# Fitting a nanobody to a bacterial thioesterase-like domain

How does a binder grip a surface where small hydrophobic side chains, polar groups and exposed backbone lie side by side? That is the problem at this helix-and-strand site on a bacterial fluoroacetyl-CoA-specific thioesterase-like domain-containing protein. All structures and effects on binding here are a model's predictions, not measurements.

Target: MDIEPGATAEVSTTVTPDRTADAMGNTGVLVLATPFLIGLLENAAHAVLAPHLPPGAGTVGTMVEMKHLAATPVGMKVRAKATLLETDGKRFLFGVEAWDDRDKVAEGRHERVLAPDIQKLVARAMKKAAV

Starting nanobody: QVQLVETGGGLVQPGGSLRLSCAASGFTISDYLFGWARQVPGKGLEWVSYIFTDGSTAYQDSVKGRFTISRDNAKSTVYLQMNSLKPEDTAVYYCATERGSFLSAVFLRSWGQGTQVTVSS

Backbone model:
């Protein structure tokens, strides 16, 4: 793959009620739920790699290490940034960070691994359920 | 069969606006990541924007603040609103999609035919 450490991407979203801790069963907690913030960080890392992936290839997340540092209320924008820290062409380690308008809301690391044939990976996983 | 059709291109003066549409058929788009890419004359294909299944978005730095990607899953359509257009935005714009629900990251497995955007005085 034609990608070097230091490559970055940023994704953003506005917090909606269906992505809050309230929507996950923590009634009245109308702030961005940690699982959705993790998803946003993964999307940032994906956006770094996607332009460089050959046809049929994908990446799989293998590690997430993240601190959720601040709450973001419904209606506020969150930005997540992934920076490629190191790679051997198959494993990709990212530094990940996120902010809202006021605070840094996340920091951590995320690892993705190249799956050269994503359909083959899925097919093997499906065979486990058939046994 | 996945089919994507881009519309909305044309000739516009610098500072103008265009809205591109990508009409999708043959699948339910809610499980799919969509992107816009462009072929600039004399250069390779470059990405412009993504919209993920969770509605989060990403933009190339040169278009941030000027372009907005959106999706309407009920109409099976993805849009690119392009404001404050510059001559450098002149390109053929392609809509593309991939299944993005988990780990698929094939660079835009299905492409449309493209739509020409020309920004000129």
């Amino acid at each position: 793959m034609d990608i070097e450490p230091g490559a970055t991407a940023e994704v953003s979203t506005t917090v909606t009620p269906d992505r809050t801790a309230d929507a996950m069963g923590n009634t009245g907690v109308l702030v961005l739920a940690t699982p959705f913030l993790i998803g946003l960080l993964e999307n940032a890392a994906h956006a770094v790699l996607a332009p460089h992936l050959p046809p049929g290839a994908g990446t799989v997340g293998t590690m997430v290490e993240m601190k959720h540092l601040a709450a973001t209320p419904v209606g506020m924008k969150v930005r997540a940034k992934a920076t490629l820290l190191e790679t051997d062409g198959k494993r990709f380690l990212f530094g990940v960070e996120a902010w809202d308008d006021r605070d840094k809301v996340a920091e951590g690391r995320h690892e993705r691994v190249l799956a050269p044939d994503i359909q083959k990976l899925v097919a093997r996983a499906m065979k486990k359920a058939a046994v | 069969q996945v089919q994507l059709v881009e519309t909305g291109g044309g000739l516009v003066q610098p500072g103008g606006s265009l809205r591109l549409s990508c009409a999708a058929s043959g699948f339910t788009i809610s499980d799919y990541l969509f992107g816009w890419a462009r072929q600039v004359p004399g250069k390779g294909l470059e990405w412009v924007s993504y919209i993920f299944t969770d509605g989060s978005t990403a933009y190339q730095d040169s278009v941030k603040g000027r372009f907005t990607i959106s999706r309407d899953n009920a109409k099976s359509t993805v849009y690119l609103q392009m404001n404050s257009l510059k001559p450098e935005d002149t390109a053929v714009y392609y809509c593309a999609t991939e299944r993005g629900s988990f780990l698929s990251a094939v660079f835009l497995r299905s492409w449309g035919q493209g739509t020409q955007v020309t920004v000129s005085s």

Numbering runs sequentially along each chain rather than following an antibody scheme.

## Y50->R/Y59->D

Is Y50->R/Y59->D predicted to bind more strongly or weakly than the starting design? More weakly. In CDR2, Y50 rests against the target's A47 and A50, while Y59 only grazes target E10. The variant has no reliable pose. Charge may suit the alanine patch poorly, though either substitution could be responsible.

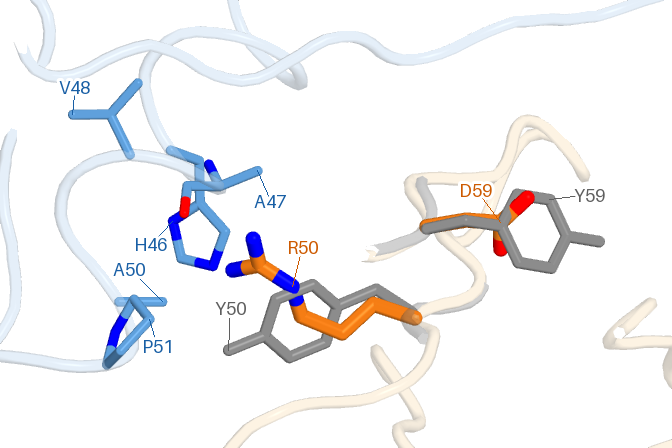
Y50->R/Y59->D is overlaid on the earlier pose near target A47, A50 and P51, with old side chains gray, new ones orange and target residues blue. These views use one predicted model apiece and draw its polar contacts as dashes; the text counts only contacts that most of the models share.

## Y50->M

Is predicted binding preserved with Y50->M? Preserved and improved. Methionine keeps the contacts with target A47 and A50 and adds P51. A flexible, nonpolar chain plausibly fits this patch better than a rigid ring. This becomes the running best.

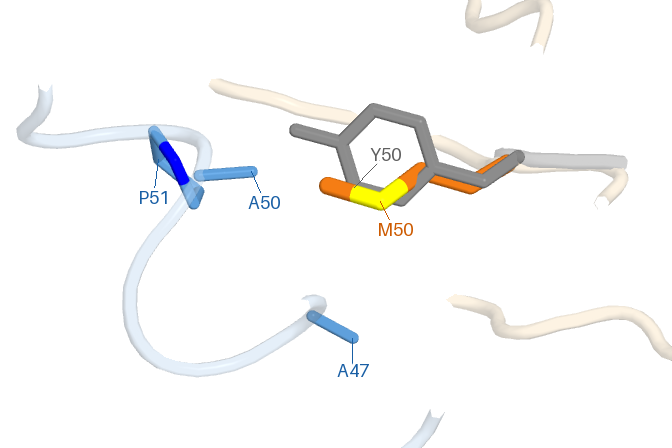
Y50->M is shown with target A47, A50 and P51.

## R109->W

Does R109->W improve predicted recognition? No, it worsens greatly. R109 in CDR3 hydrogen-bonds to the backbone of target A50, and with tryptophan the model cannot place the binder confidently. A bulky ring probably cannot reproduce arginine's long reach to that backbone.

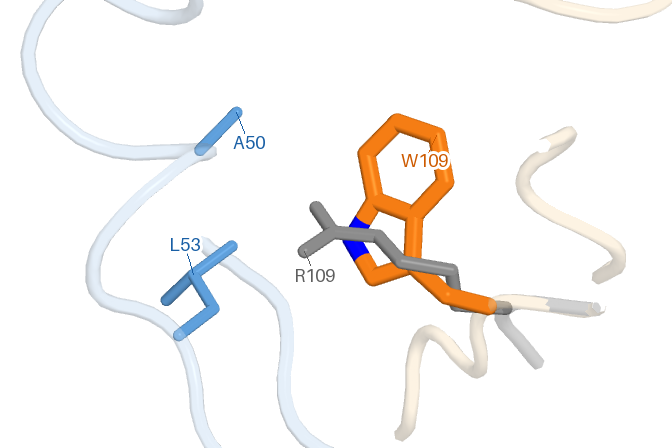
R109->W is overlaid on the earlier pose near target A50 and L53.

## S104->G/L108->P

Does S104->G/L108->P retain less predicted affinity than the running best? No, it has more. In CDR3, S104 only brushes the target and L108 makes no stable contact. Now G104 hydrogen-bonds through its backbone to target R112, and P108 lies against target G56 and I118.

The binder's V106 and F107 gain packing on target H46 and I118 respectively, although M50 loses target P51. Glycine's freedom and proline's rigidity may together reshape the loop. Both are carried forward.

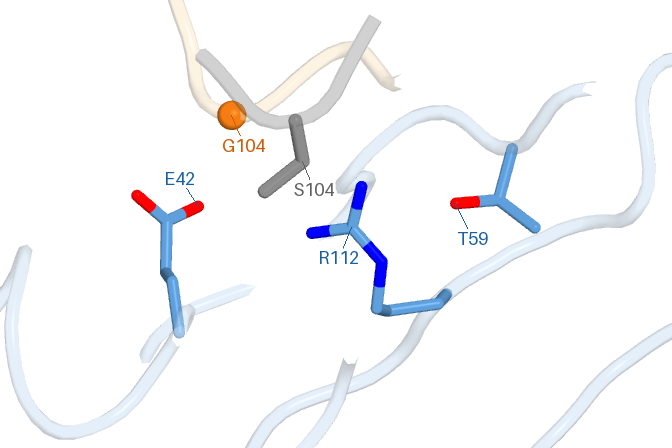
S104->G is shown with target E42, T59 and R112.

## D54->E/L103->D

Does D54->E/L103->D loosen the predicted hold? Yes, it does. E54 in CDR2 keeps the hydrogen bond to target N43. D103 in CDR3 gains a backbone bond to target R112, and M50 regains target P51. However, G104 loses its own bond to R112 and F107 leaves target I118, which may outweigh the gains.

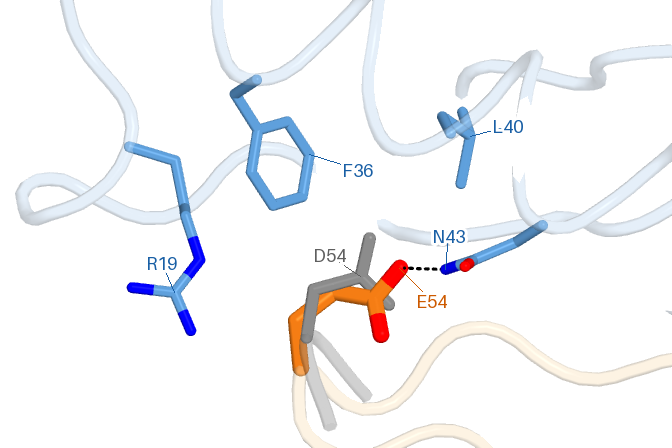
D54->E is shown with target R19, F36, L40 and N43.

## A105->D

Is A105->D expected to be stronger or weaker than the running best? Weaker. A105 in CDR3 skims target T59, V60, R112 and I118, whereas aspartate skims only I118. M50 recovers target P51, but G104 loses its bond to target R112 and V106 its packing on target H46. The larger, charged side chain seems to unsettle its neighbors.

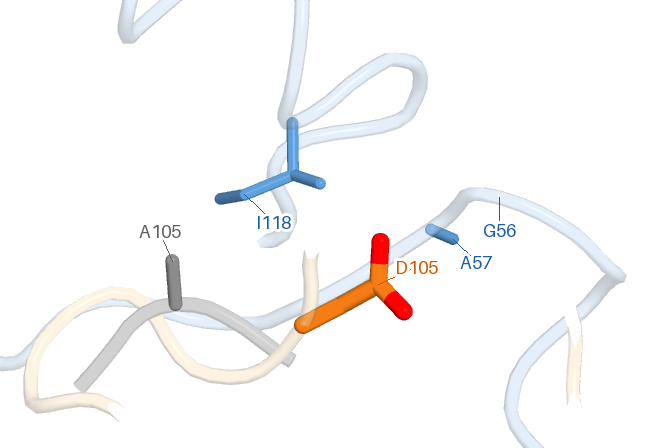
A105->D is shown near target G56, A57 and I118, with the old binder overlaid on the new pose.

## G104->Y/V106->T

Does modelled binding survive G104->Y/V106->T intact? No, it is reduced. Y104 trades the backbone bond to target R112 for packing on V60 and I118. T106 meets target A57, G58 and I118, giving up valine's contact with H46 and backbone pairing with T59. The binder's F107 and R109 also lose their contacts, suggesting that new packing cannot repay a displaced loop.

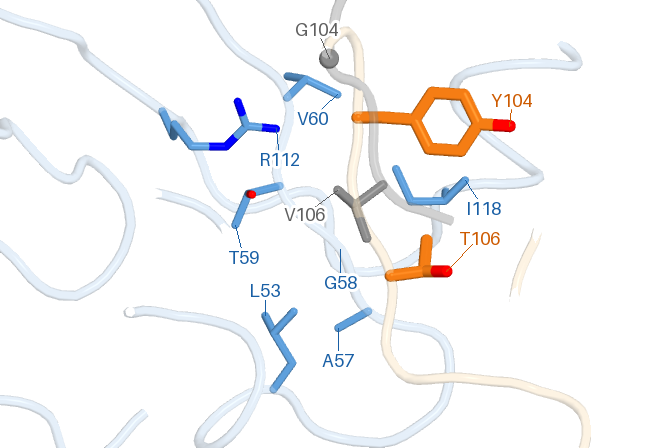
G104->Y/V106->T is shown with target A57, G58, T59, V60, R112 and I118.

## T57->K/E98->W

Does T57->K/E98->W bring better predicted recognition? No, far worse. T57 in CDR2 pairs backbone to backbone with target S12, and E98 in CDR3 hydrogen-bonds to target H46. No dependable pose remains. Lysine could in principle keep a backbone bond, so suspicion falls on losing the glutamate, though neither substitution is tested alone.

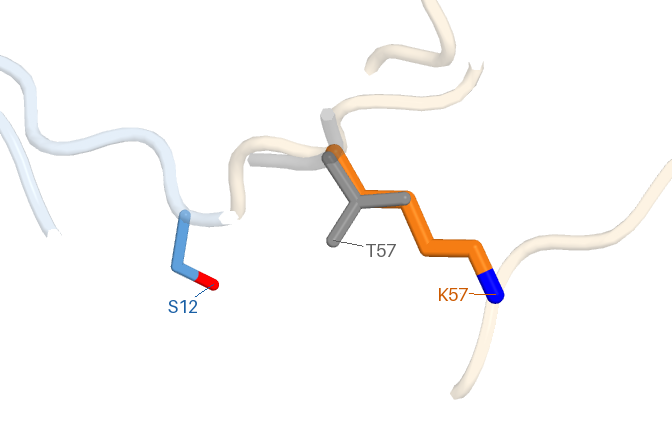
T57->K is shown with target S12.

## P108->D/R109->L

Does P108->D/R109->L keep less predicted affinity? Yes, far less. The binder's placement becomes uncertain. Aspartate removes the proline ring that lies against target G56 and I118, and leucine's side chain cannot hydrogen-bond to the backbone of target A50. Either loss could matter.

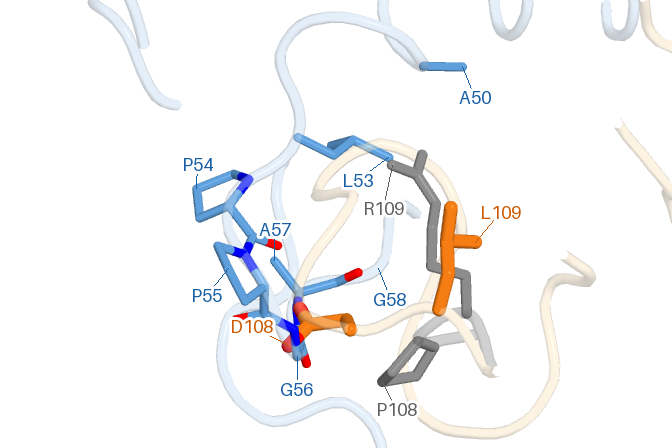
P108->D/R109->L is overlaid on the earlier pose near target A50, G56, A57 and G58.

## D54->S/E98->Y

Does D54->S/E98->Y weaken the modelled grip? Yes, severely. The pair removes the carboxylates that hydrogen-bond to target N43 and H46, and no convincing pose emerges. This is another large loss involving an aromatic at binder position 98, although serine may contribute.

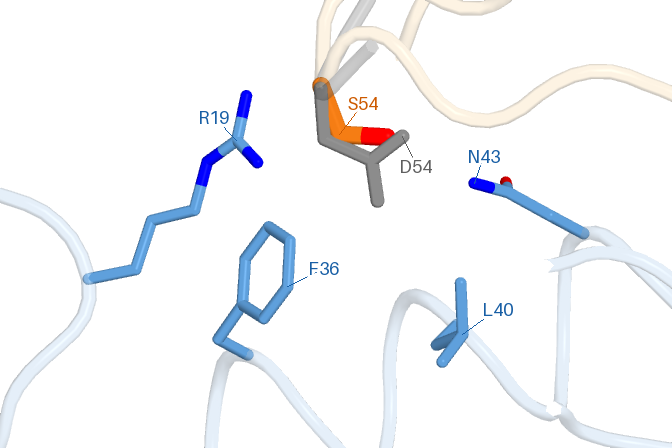
D54->S is shown with target R19, F36, L40 and N43.

## F102->G

Is F102->G a stronger or weaker binder in the prediction? Neither, it is about on par. Neither residue at this CDR3 position touches the target consistently, so the ring appears dispensable. M50 regains target P51, but the running best stays unchanged.

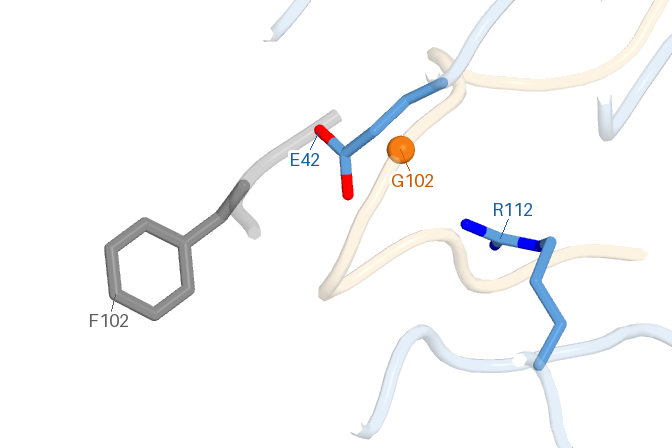
F102->G is shown near target E42 and R112, with the old binder overlaid on the new pose.

## F52->T

Is predicted binding maintained with F52->T? No, it falls sharply. F52 in CDR2 spans target V11, N43 and H46, bridging strand and helix. Threonine is probably too small to fill that space, and the model finds no settled pose.

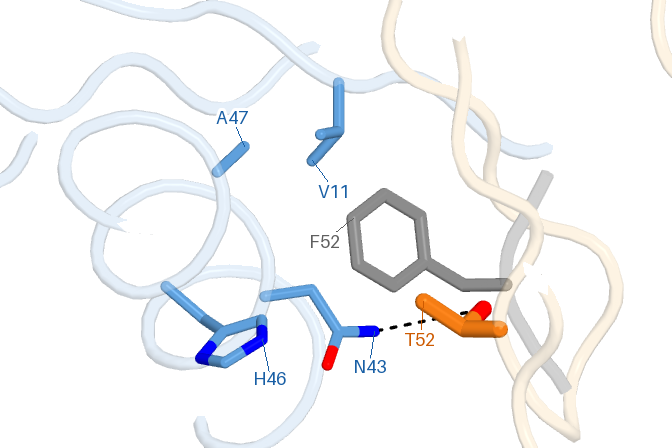
F52->T is shown with target V11, N43, H46 and A47.

## F52->H/G104->Y

Does F52->H/G104->Y enhance computed recognition? No, it is much worse. The binder has no trustworthy placement. Histidine offers target V11, N43 and H46 a smaller, more polar ring, while tyrosine replaces the glycine bonded to target R112. Their effects cannot be separated.

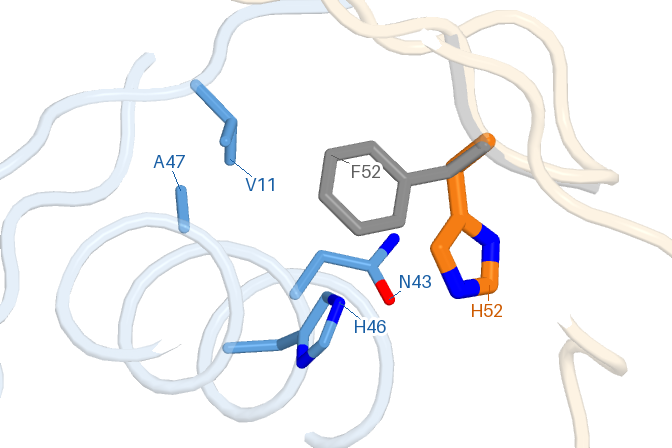
F52->H is overlaid on the earlier pose near target V11, N43, H46 and A47.

## S56->E/R109->M

Is less affinity expected of S56->E/R109->M? Yes, much less. S56 in CDR2 hydrogen-bonds to target N43, and R109 to the backbone of target A50. The variant lacks a credible pose. Glutamate may crowd the serine's site, and methionine has length but no side-chain hydrogen-bond donor.

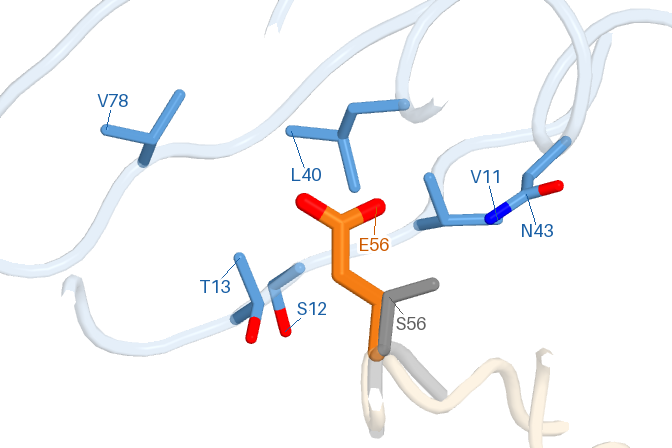
S56->E is overlaid on the earlier pose near target V11, S12, T13 and N43.

## M50->R/G104->N

Does M50->R/G104->N reduce the predicted hold? Yes, drastically. The model cannot settle on a complex. Arginine again brings charge to target A47 and A50, while asparagine may restrict the backbone that reaches target R112. Either could be the cause.

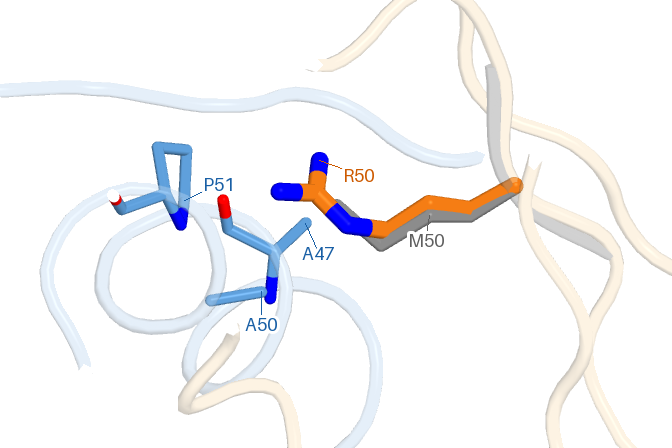
M50->R is overlaid on the earlier pose near target A47, A50 and P51.

## Y32->H/F102->G

Is Y32->H/F102->G predicted to be stronger or weaker? Stronger. Position 32 in CDR1 makes no lasting contact before or after, and G102 just brushes target G39, E42 and N43. G104 gains backbone pairing with target G61, and P108 adds target A57 and G58.

Since F102->G alone is neutral, histidine or the combination presumably helps seat CDR3 indirectly. Both substitutions enter the running best.

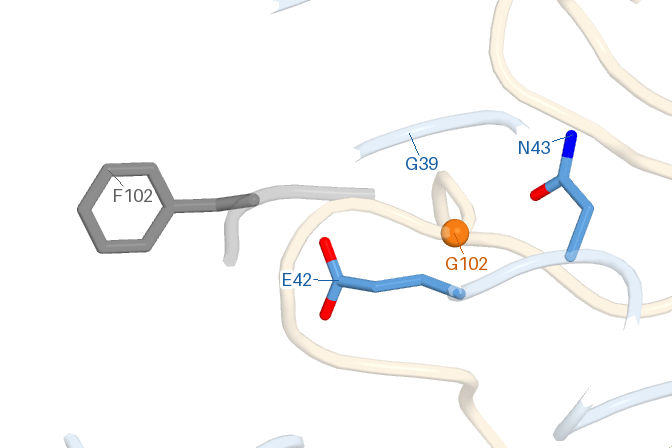
F102->G is shown near target G39, E42 and N43, with the old binder overlaid on the new pose.

## G100->S/L103->G

Is computed binding preserved with G100->S/L103->G? Yes, and improved. Neither new CDR3 residue makes a persistent contact, and L103's faint touch on target E42 disappears. The contacts do not explain the gain. Both substitutions are kept.

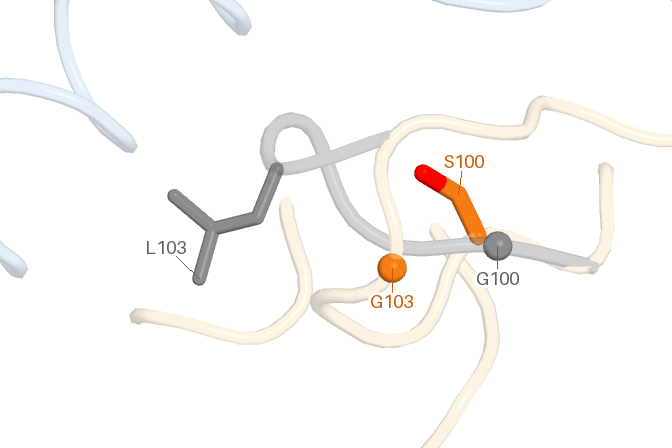
G100->S/L103->G is shown with the old binder overlaid on the new pose and no target residue close enough to draw.

## The overall best

The design from that last step combines Y32->H/Y50->M/G100->S/F102->G/L103->G/S104->G/L108->P. It has a confidently modelled interface and is predicted to bind far better than the start.

Final nanobody: QVQLVETGGGLVQPGGSLRLSCAASGFTISDHLFGWARQVPGKGLEWVSMIFTDGSTAYQDSVKGRFTISRDNAKSTVYLQMNSLKPEDTAVYYCATERSSGGGAVFPRSWGQGTQVTVSS

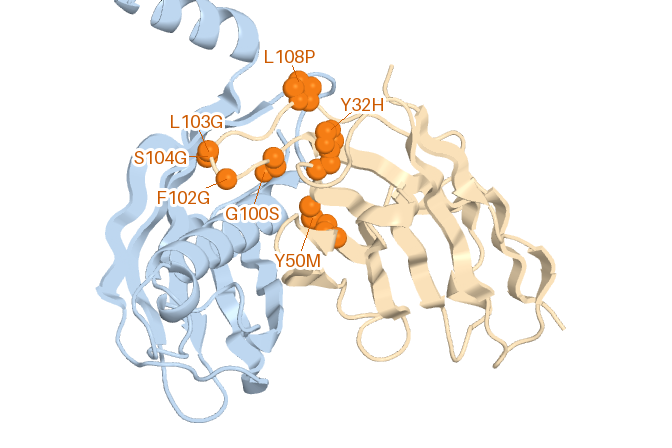
The final complex shows the target in pale blue, the binder in pale orange and side chains that differ from the start as orange spheres.

## What does this target want from a binder?

The predictions favor a nonpolar face of binder residues: W47 on target P51, flexible M50 on target A47 and A50, and the large ring of F52 across target V11, N43 and H46. Around it, they favor keeping the polar partners: D54 and S56 for target N43, E98 for target H46, and R109 for the backbone of target A50.

They also favor backbone pairing, joining binder T57, G104 and V106 to target S12, G61 and T59 respectively, with G104 also bonding to target R112. Small residues at binder positions 102 to 105 appear to suit this arrangement, while F107 covers target I118 and P108 lies along target G56 to G58.

The clearest predicted penalties come from the single substitutions F52->T, R109->W and, less severely, A105->D. Arginine at binder position 50, aromatics at 98 and larger residues at 104 also look best avoided, although that evidence comes only from paired substitutions.